# Side-chain chemistry at an antibody interface with a Hahella TPR repeat protein

The site on this target, a TPR repeat protein from Hahella (FOG: TPR repeat), posed a problem of mixed chemistry. Its helices and loops placed acidic and basic side chains close to exposed aromatic rings, so a binder had to accommodate both signs of charge while covering nonpolar surface. All structures here were computed, and the verdicts on binding came from those models rather than from measurement.

Target sequence: MSSGIALPFFDEIHQLALDIVNASAEGDTKALWRSYQELRALCENNEFTPRNHPFQWEALADFTCDNQQALKIYRKALQFATEQNLVDYAASITFAMGSRLYDDGELDAARELLLQANELAKSTNDLELRREISVLLLACCE

Starting antibody Fv: VH: EVQLQQSGPELVKPGASVKMSCKASGYTETDNRMHWVKQKPGQGLEWIGYIVLGKDVTKYNEKFKGKATLTSDKSSSTAYMELSSLTSEDSAVYYCARYRALEYWGQGTLVTVSA VL: DIVMTQSPATLSVTPGDRVSLSCRASQSINKDLHWYRQKSHESPRLLIKYGFDSVSGIPSRFSGSGSGSDFTLSINSVEPEDVGVYYCQNDFELPRTFGSGTKLEIK

The two are predicted to dock like this:
């Protein structure tokens, strides 16, 4: 998260992310699923309010195991980031989408998204994201 | 505590339209989606779609596009469904329900299309 | 559309029996599966959400299990009030789809 401003529902989402990570580490699949459902409910119930923010949907997608479902959620997050002119989030989300496609072996599609993420990231101060994009983009070309 | 009160039964002629209502009481602002479900007599359940109360946001089962039209009035916490070009296949009980897991259901509205 | 297949279509039992109702999805739906009971002339009532999560006000004799494409609703000790039709429902993607139902009867 690159903006540095107070994000809507940050504390709630942070706690749910910790709960998911801890449940996963303990092999507690019921607790994991319950926390995931709470995160999904928070996103969906807030979708049409002024507190809706792309970071919420990016977090949901990050924890979505099925890659096709995750990509659908990332596309929604990207739409919100674009509509709100949040270039830092647009770059991060597009990179996450490219990473998912790369893991699925869709190298041409991954490369196109990573090139797009690279362009978006140029207008940001997130040097670590720019480095990650470059590394993965090179992997797609080999 | 959410309760859903639906409008009364309708007896209508083929080719006509019918509009039914579903009013939420005890409604919170945490979930504004209202779902609609069809059940023909002695048969199973079919999901029709949902509307976000007070917004022009709808999702329809493709089978019901052109048949069902969902609208709402946020000031009265009421969702509406209109069924058009009625045939005997539309004779059913229609339920409204809310939350993702359909936790609360209305009592149903019986629509009978005269044979 | 995801097809939900329920079996058996009808189940006749004696009060006190332990029963299991099967629901199979035509593809993996993770745990996005809900169970409902509909008594005669009543609205459906949610029994179990997300495959296994309990619902407030539902007796503990109802439990759910499974994930992916195969799900089971279990009733530990059937009571006469449990007569009705049981439906499973896909919530993984739109359109939401229901199984054809399992009718539970008392002998």
């Amino acid at each position: 998260m690159s903006s540095g401003i107070a994000l809507p529902f940050f504390d709630e989402i942070h706690q749910l992310a910790l709960d998911i990570v801890n449940a996963s580490a303990e092999g507690d699949t019921k607790a994991l699923w319950r926390s995931y459902q709470e995160l999904r409910a928070l996103c969906e119930n807030n979708e049409f309010t002024p507190r809706n923010h792309p970071f919420q949907w990016e977090a949901l997608a990050d924890f979505t195991c099925d890659n096709q479902q995750a990509l659908k959620i990332y596309r929604k997050a990207l739409q919100f980031a674009t509509e709100q002119n949040l270039v830092d989030y647009a770059a991060s989300i597009t990179f996450a989408m490219g990473s998912r496609l790369y893991d699925d072996g869709e190298l041409d599609a991954a490369r196109e998204l990573l090139l797009q993420a690279n362009e978006l990231a140029k207008s940001t101060n997130d040097l670590e994201l720019r480095r990650e994009i470059s590394v993965l983009l090179l992997a797609c070309c080999e | 505590e959410v309760q859903l009160q639906q409008s009364g039964p309708e007896l209508v002629k083929p080719g006509a339209s019918v509009k039914m209502s579903c009013k939420a009481s005890g409604y919170t602002e945490t979930d504004n989606r209202m779902h609609w479900v069809k059940q023909k007599p002695g048969q199973g359940l079919e999901w029709i779609g949902y509307i976000v109360l007070g917004k022009d946001v709808t999702k329809y089962n493709e089978k019901f596009k052109g048949k069902a039209t969902l609208t709402s009035d946020k000031s009265s916490s009421t969702a509406y469904m209109e069924l058009s070009s009625l045939t005997s296949e539309d004779s059913a009980v229609y339920y409204c329900a809310r939350y993702r897991a359909l936790e609360y259901w209305g009592q149903g509205t019986l629509v009978t299309v005269s044979a | 559309d995801i097809v939900m297949t329920q079996s058996p279509a009808t189940l006749s039992v004696t009060p006190g029996d332990r029963v299991s109702l099967s629901c199979r999805a035509s593809q993996s739906i993770n745990k996005d599966l809900h169970w409902y009971r509909q008594k005669s002339h009543e609205s459906p009532r949610l029994l179990i959400k997300y495959g296994f999560d309990s619902v407030s006000g539902i007796p503990s004799r109802f439990s759910g299990s499974g994930s992916g494409s195969d799900f089971t609703l279990s009733i530990n000790s059937v009571e006469p009030e449990d007569v009705g039709v049981y439906y499973c429902q896909n919530d993984f993607e739109l359109p939401r789809t229901f199984g054809s139902g399992t009718k539970l009867e008392i002998k």

Residues were numbered sequentially along each chain, not by an antibody convention. In the starting model, the heavy chain met target E44, N45, E47 and F48, and reached R40. The light chain surrounded target W33 and formed salt bridges with R34 and R40. A script chose the mutations, and each variant was compared with the best design so far, the current lead.

## 1. Heavy-chain R33K

I would call heavy-chain R33K a heavy loss for predicted binding. In CDR-H1, the arginine had donated a hydrogen bond to the backbone of target E44 and formed a salt bridge with E47. With lysine, no reliable binding pose emerged. Positive charge alone was therefore insufficient, perhaps because lysine lacks the broad guanidinium group that can serve two partners at once.

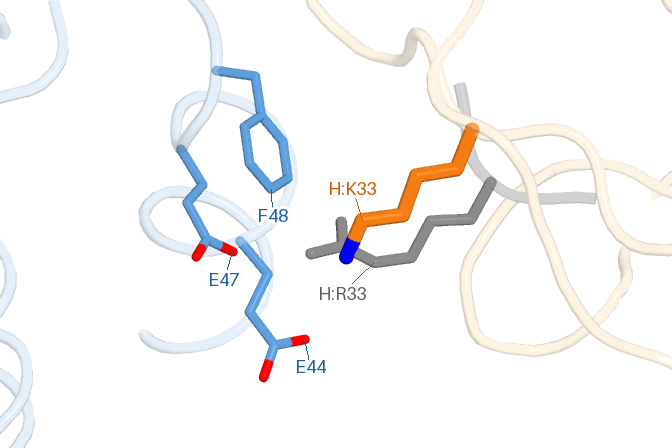
Heavy-chain R33K near target E44, E47 and F48, with the old side chain gray, the new one orange and target residues blue. In every panel, a dashed line is a polar contact in that particular model; the text counts only contacts that most of the models share.

## 2. Light-chain K31F

When light-chain K31F was introduced, predicted binding improved. The CDR-L1 lysine had rested against target W33; phenylalanine kept that contact and also reached T29. An aromatic ring plausibly covered this helical surface better, and it removed a positive charge from a region bearing target K30 and R34. This variant became the current lead.

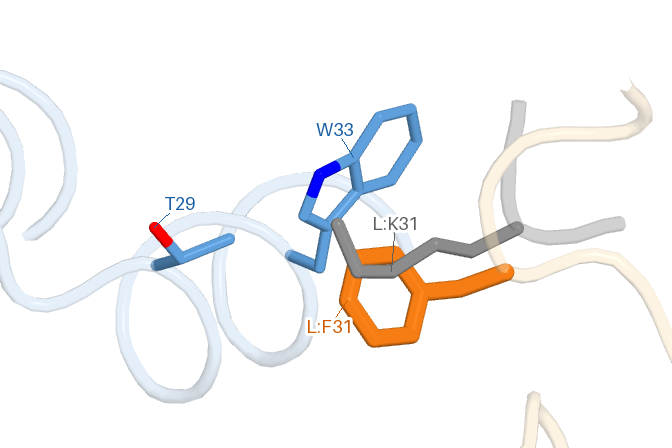
Light-chain K31F beside target T29 and W33.

## 3. Heavy-chain R100Y + light-chain F92Y

The predicted effect of heavy-chain R100Y + light-chain F92Y was severely detrimental. R100, in CDR-H3, had formed a salt bridge with target E44 while lying against the like-charged R40, and F92, in CDR-L3, had contacted Q69. The variant could not be placed on the target with confidence. Tyrosine cannot supply that salt bridge, although the two mutations could not be judged separately.

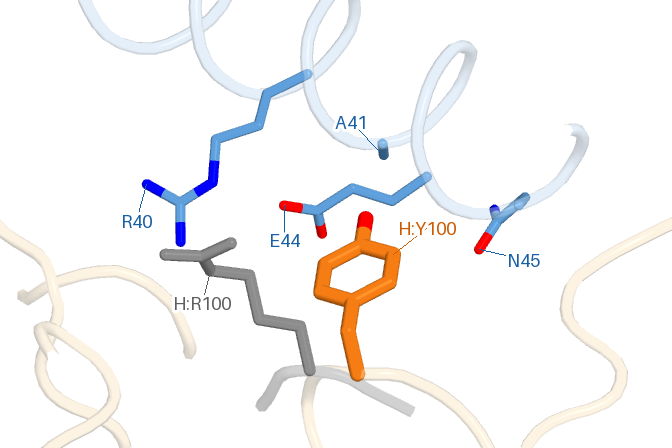
Heavy-chain R100Y with target R40, A41, E44 and N45.

## 4. Heavy-chain V52M + light-chain F31Y

In the heavy-chain V52M + light-chain F31Y variant, modelled binding was about as strong as in the current lead. Methionine in CDR-H2 met target F48 as valine had, while tyrosine retained W33 but lost T29. Heavy-chain R33 exchanged its E47 salt bridge for a hydrogen bond to N45, and heavy-chain T30 switched from packing against N45 to a backbone hydrogen bond. These shifts brought no net advantage, and the lead was retained.

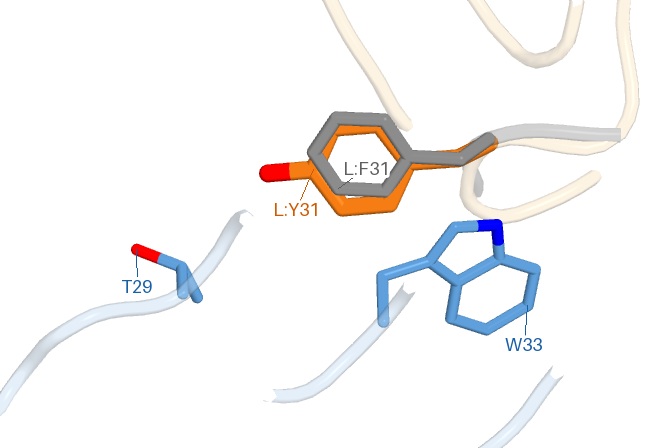
Light-chain F31Y beside target T29 and W33.

## 5. Heavy-chain T30K + D31N

Consider heavy-chain T30K + D31N, both in CDR-H1. Predicted affinity was neither appreciably raised nor lowered. T30 had packed against target N45, whereas lysine only grazed T49. D31 had brushed N45, and asparagine brushed N45 and F48. These side chains appeared peripheral, and neither mutation was kept.

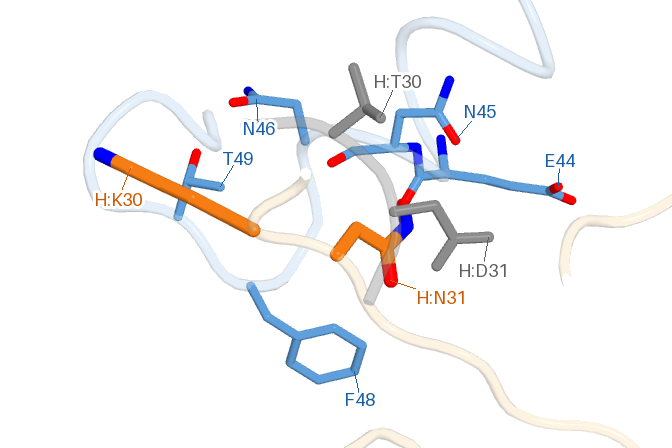
Heavy-chain T30K + D31N near target E44, N45, N46, F48 and T49.

## 6. Heavy-chain R100G

I would count heavy-chain R100G as a major setback for predicted binding. Glycine removed the side chain that had paired with target E44 and packed against R40, and no dependable pose remained. This single mutation suggested that the arginine contributed far more than any repulsion from R40 cost, though added loop flexibility may also have mattered.

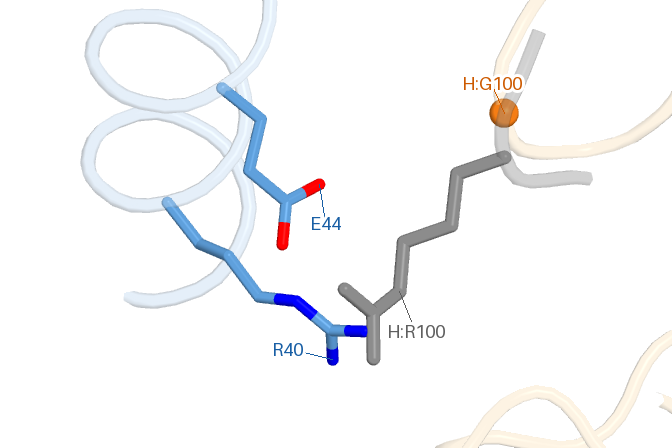
Heavy-chain R100G with target R40 and E44.

## 7. Heavy-chain N32D

With heavy-chain N32D introduced into the current lead, predicted binding held steady. Neither residue at this CDR-H1 position made lasting contact with the target, so the new charge had no evident partner. Heavy-chain K55 lost its contact with target F48 at no apparent cost. The mutation was not adopted.

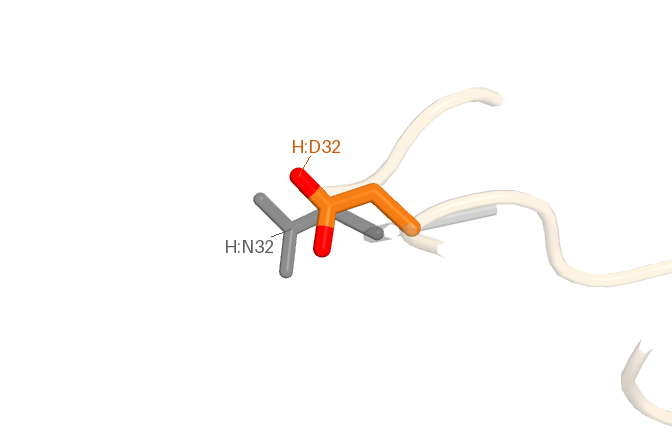
Heavy-chain N32D, with no target residue close enough to be drawn.

## 8. Heavy-chain L102F + light-chain F31M

The effect of heavy-chain L102F + light-chain F31M on computed binding was roughly neutral. Position 102, in CDR-H3, engaged the target in neither form. Methionine at light-chain 31 kept target W33 but lost T29, as tyrosine had. Both results suggested that an uncharged, largely nonpolar side chain against W33 mattered more than reaching T29, although each involved a second mutation. The lead was unchanged.

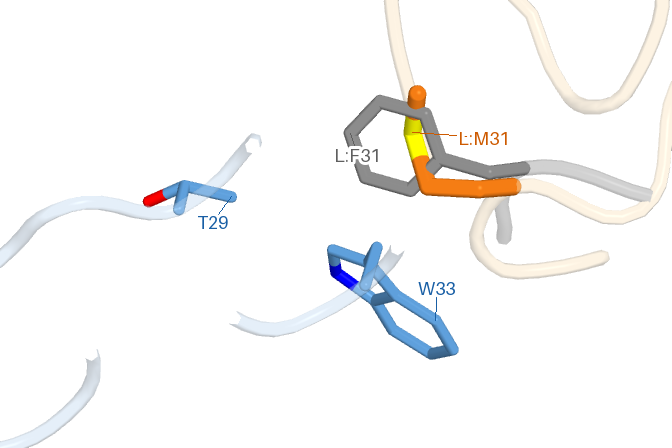
Light-chain F31M beside target T29 and W33.

## 9. Light-chain N30P + D32L

In the light-chain N30P + D32L variant, predicted binding was far weaker than in the current lead. In the lead's CDR-L1, N30 had no persistent target contact, but D32 formed a salt bridge with R40. The variant yielded no trustworthy pose. Leucine may have left target R40 uncompensated beside heavy-chain R100, or proline may have distorted the loop; the pair could not distinguish these explanations.

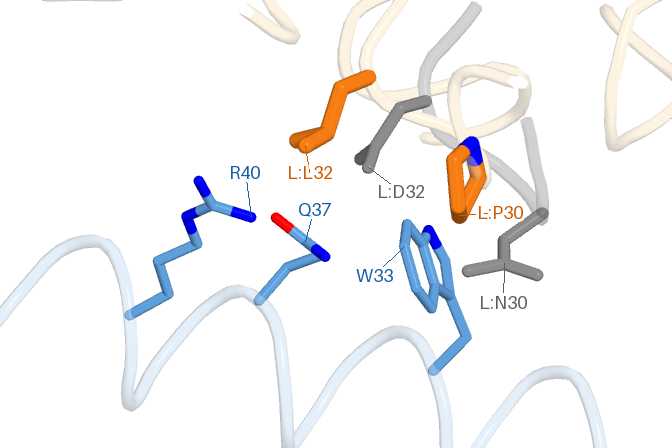
Light-chain N30P + D32L near target W33, Q37 and R40.

## 10. Heavy-chain R100K + light-chain F92V

For heavy-chain R100K + light-chain F92V, predicted affinity was sharply lowered. Lysine preserved the salt bridge with target E44 but no longer lay against R40. Valine did not reach Q69, and light-chain F31 lost T29. Arginine's flat guanidinium can stack against another despite their like charges, which might explain why tyrosine, glycine and lysine all accompanied large losses at position 100. Here, however, F92V could also have been responsible.

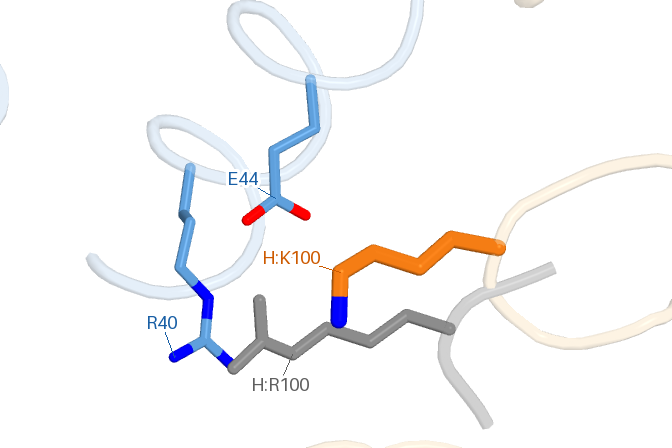
Heavy-chain R100K with target R40 and E44.

## 11. Heavy-chain G54R + light-chain E93D

I would call heavy-chain G54R + light-chain E93D a gain for predicted binding. Position 54, in CDR-H2, made no stable target contact before or after. In CDR-L3, E93 had also lacked a partner, but aspartate formed a salt bridge with target K72. The shorter side chain may have positioned its carboxylate better, although neither mutation was tested alone. Both entered the current lead.

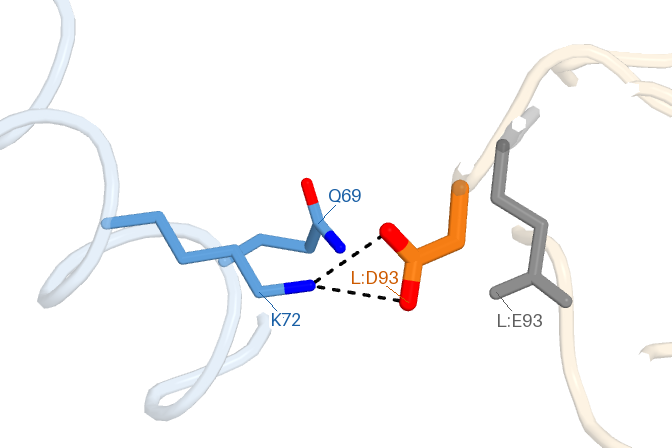
Light-chain E93D near target Q69 and K72.

## 12. Light-chain S54L

When light-chain S54L was introduced, modelled binding was essentially unchanged. Neither serine nor leucine at this CDR-L2 position held a target contact, so the added nonpolar bulk apparently had nothing to cover. Serine was retained.

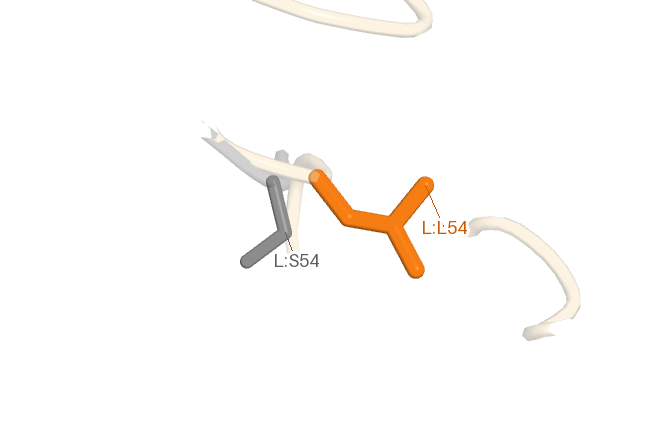
Light-chain S54L, with no target residue within drawing range.

## 13. Heavy-chain K55A + light-chain N30E

The predicted effect of heavy-chain K55A + light-chain N30E was favorable. Alanine in CDR-H2 maintained lysine's contact with target F48 without its charge. N30, which rested on W33 in this lead, gave way to a glutamate that accepted a hydrogen bond from the backbone of target D66, despite the nearby like charge. Heavy-chain T30 also gained a backbone hydrogen bond to N45. The new bonds may have outweighed the repulsion, but credit could not be divided. Both mutations were carried forward.

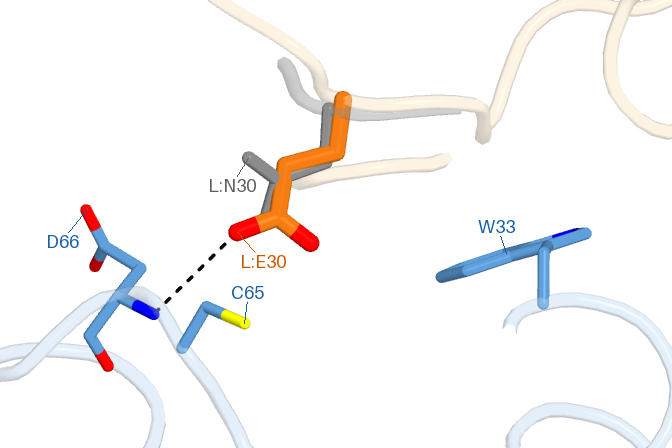
Light-chain N30E with target W33, C65 and D66.

## 14. Heavy-chain R33M + light-chain F92L

In the heavy-chain R33M + light-chain F92L variant, predicted binding was weaker than in the current lead. Methionine still packed against target E44 but lost the backbone hydrogen bond and the E47 salt bridge. Leucine gave up phenylalanine's contacts with D66 and Q69, and light-chain E30 disengaged from D66. Either mutation could have caused the decline, and both were discarded. The contacts did not explain why this variant fared less badly than R33K had in the starting design.

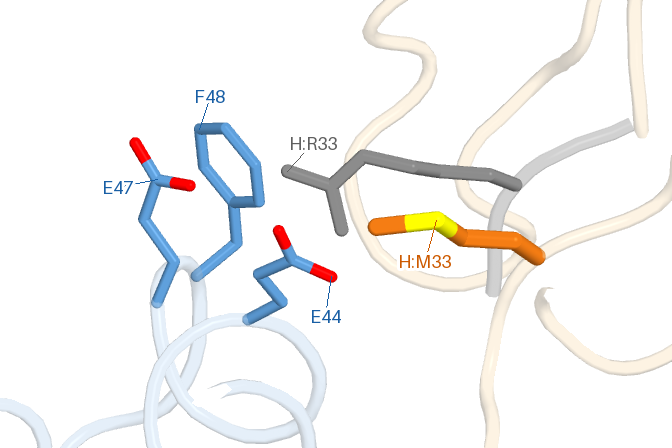
Heavy-chain R33M near target E44, E47 and F48.

## The best design and the requirements of the site

The best design was variant 13, which combined heavy-chain G54R + K55A with light-chain N30E + K31F + E93D. Its predicted binding was far better than the starting design's, and its interface was modelled with moderate confidence.

Final antibody Fv: VH: EVQLQQSGPELVKPGASVKMSCKASGYTETDNRMHWVKQKPGQGLEWIGYIVLRADVTKYNEKFKGKATLTSDKSSSTAYMELSSLTSEDSAVYYCARYRALEYWGQGTLVTVSA VL: DIVMTQSPATLSVTPGDRVSLSCRASQSIEFDLHWYRQKSHESPRLLIKYGFDSVSGIPSRFSGSGSGSDFTLSINSVEPEDVGVYYCQNDFDLPRTFGSGTKLEIK

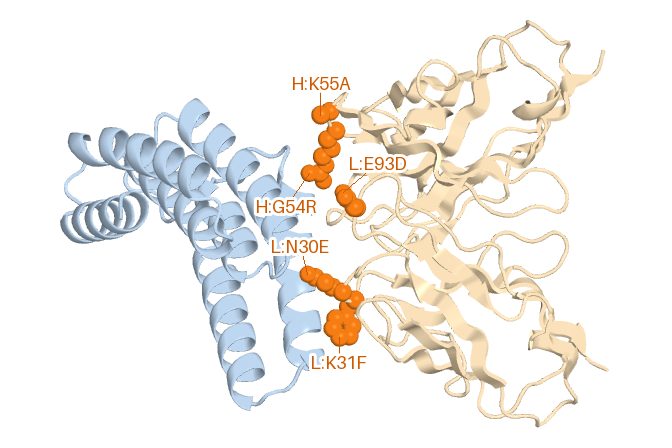
The final complex, with the target pale blue, the binder pale orange and side chains differing from the start as orange spheres.

The predictions favored arginine at heavy-chain 33, facing target E44 and E47, and at heavy-chain 100, facing E44 and R40. They also favored phenylalanine over lysine at light-chain 31 against W33, where tyrosine and methionine appeared tolerable. Light-chain Y50 and F52 and heavy-chain V52, A55 and V57 completed the modelled cover of target W33 and F48.

The best model placed light-chain aspartates 32, 53 and 93 opposite target R40, R34 and K72, and light-chain E30 at the D66 backbone, although their individual contributions were not isolated. The predictions argued against replacing either key arginine, even with lysine, and more tentatively against altering light-chain F92 or combining proline at light-chain 30 with loss of the D32 charge. Adding charge or bulk at heavy-chain 32 or light-chain 54, where no target partner was engaged, offered no predicted benefit.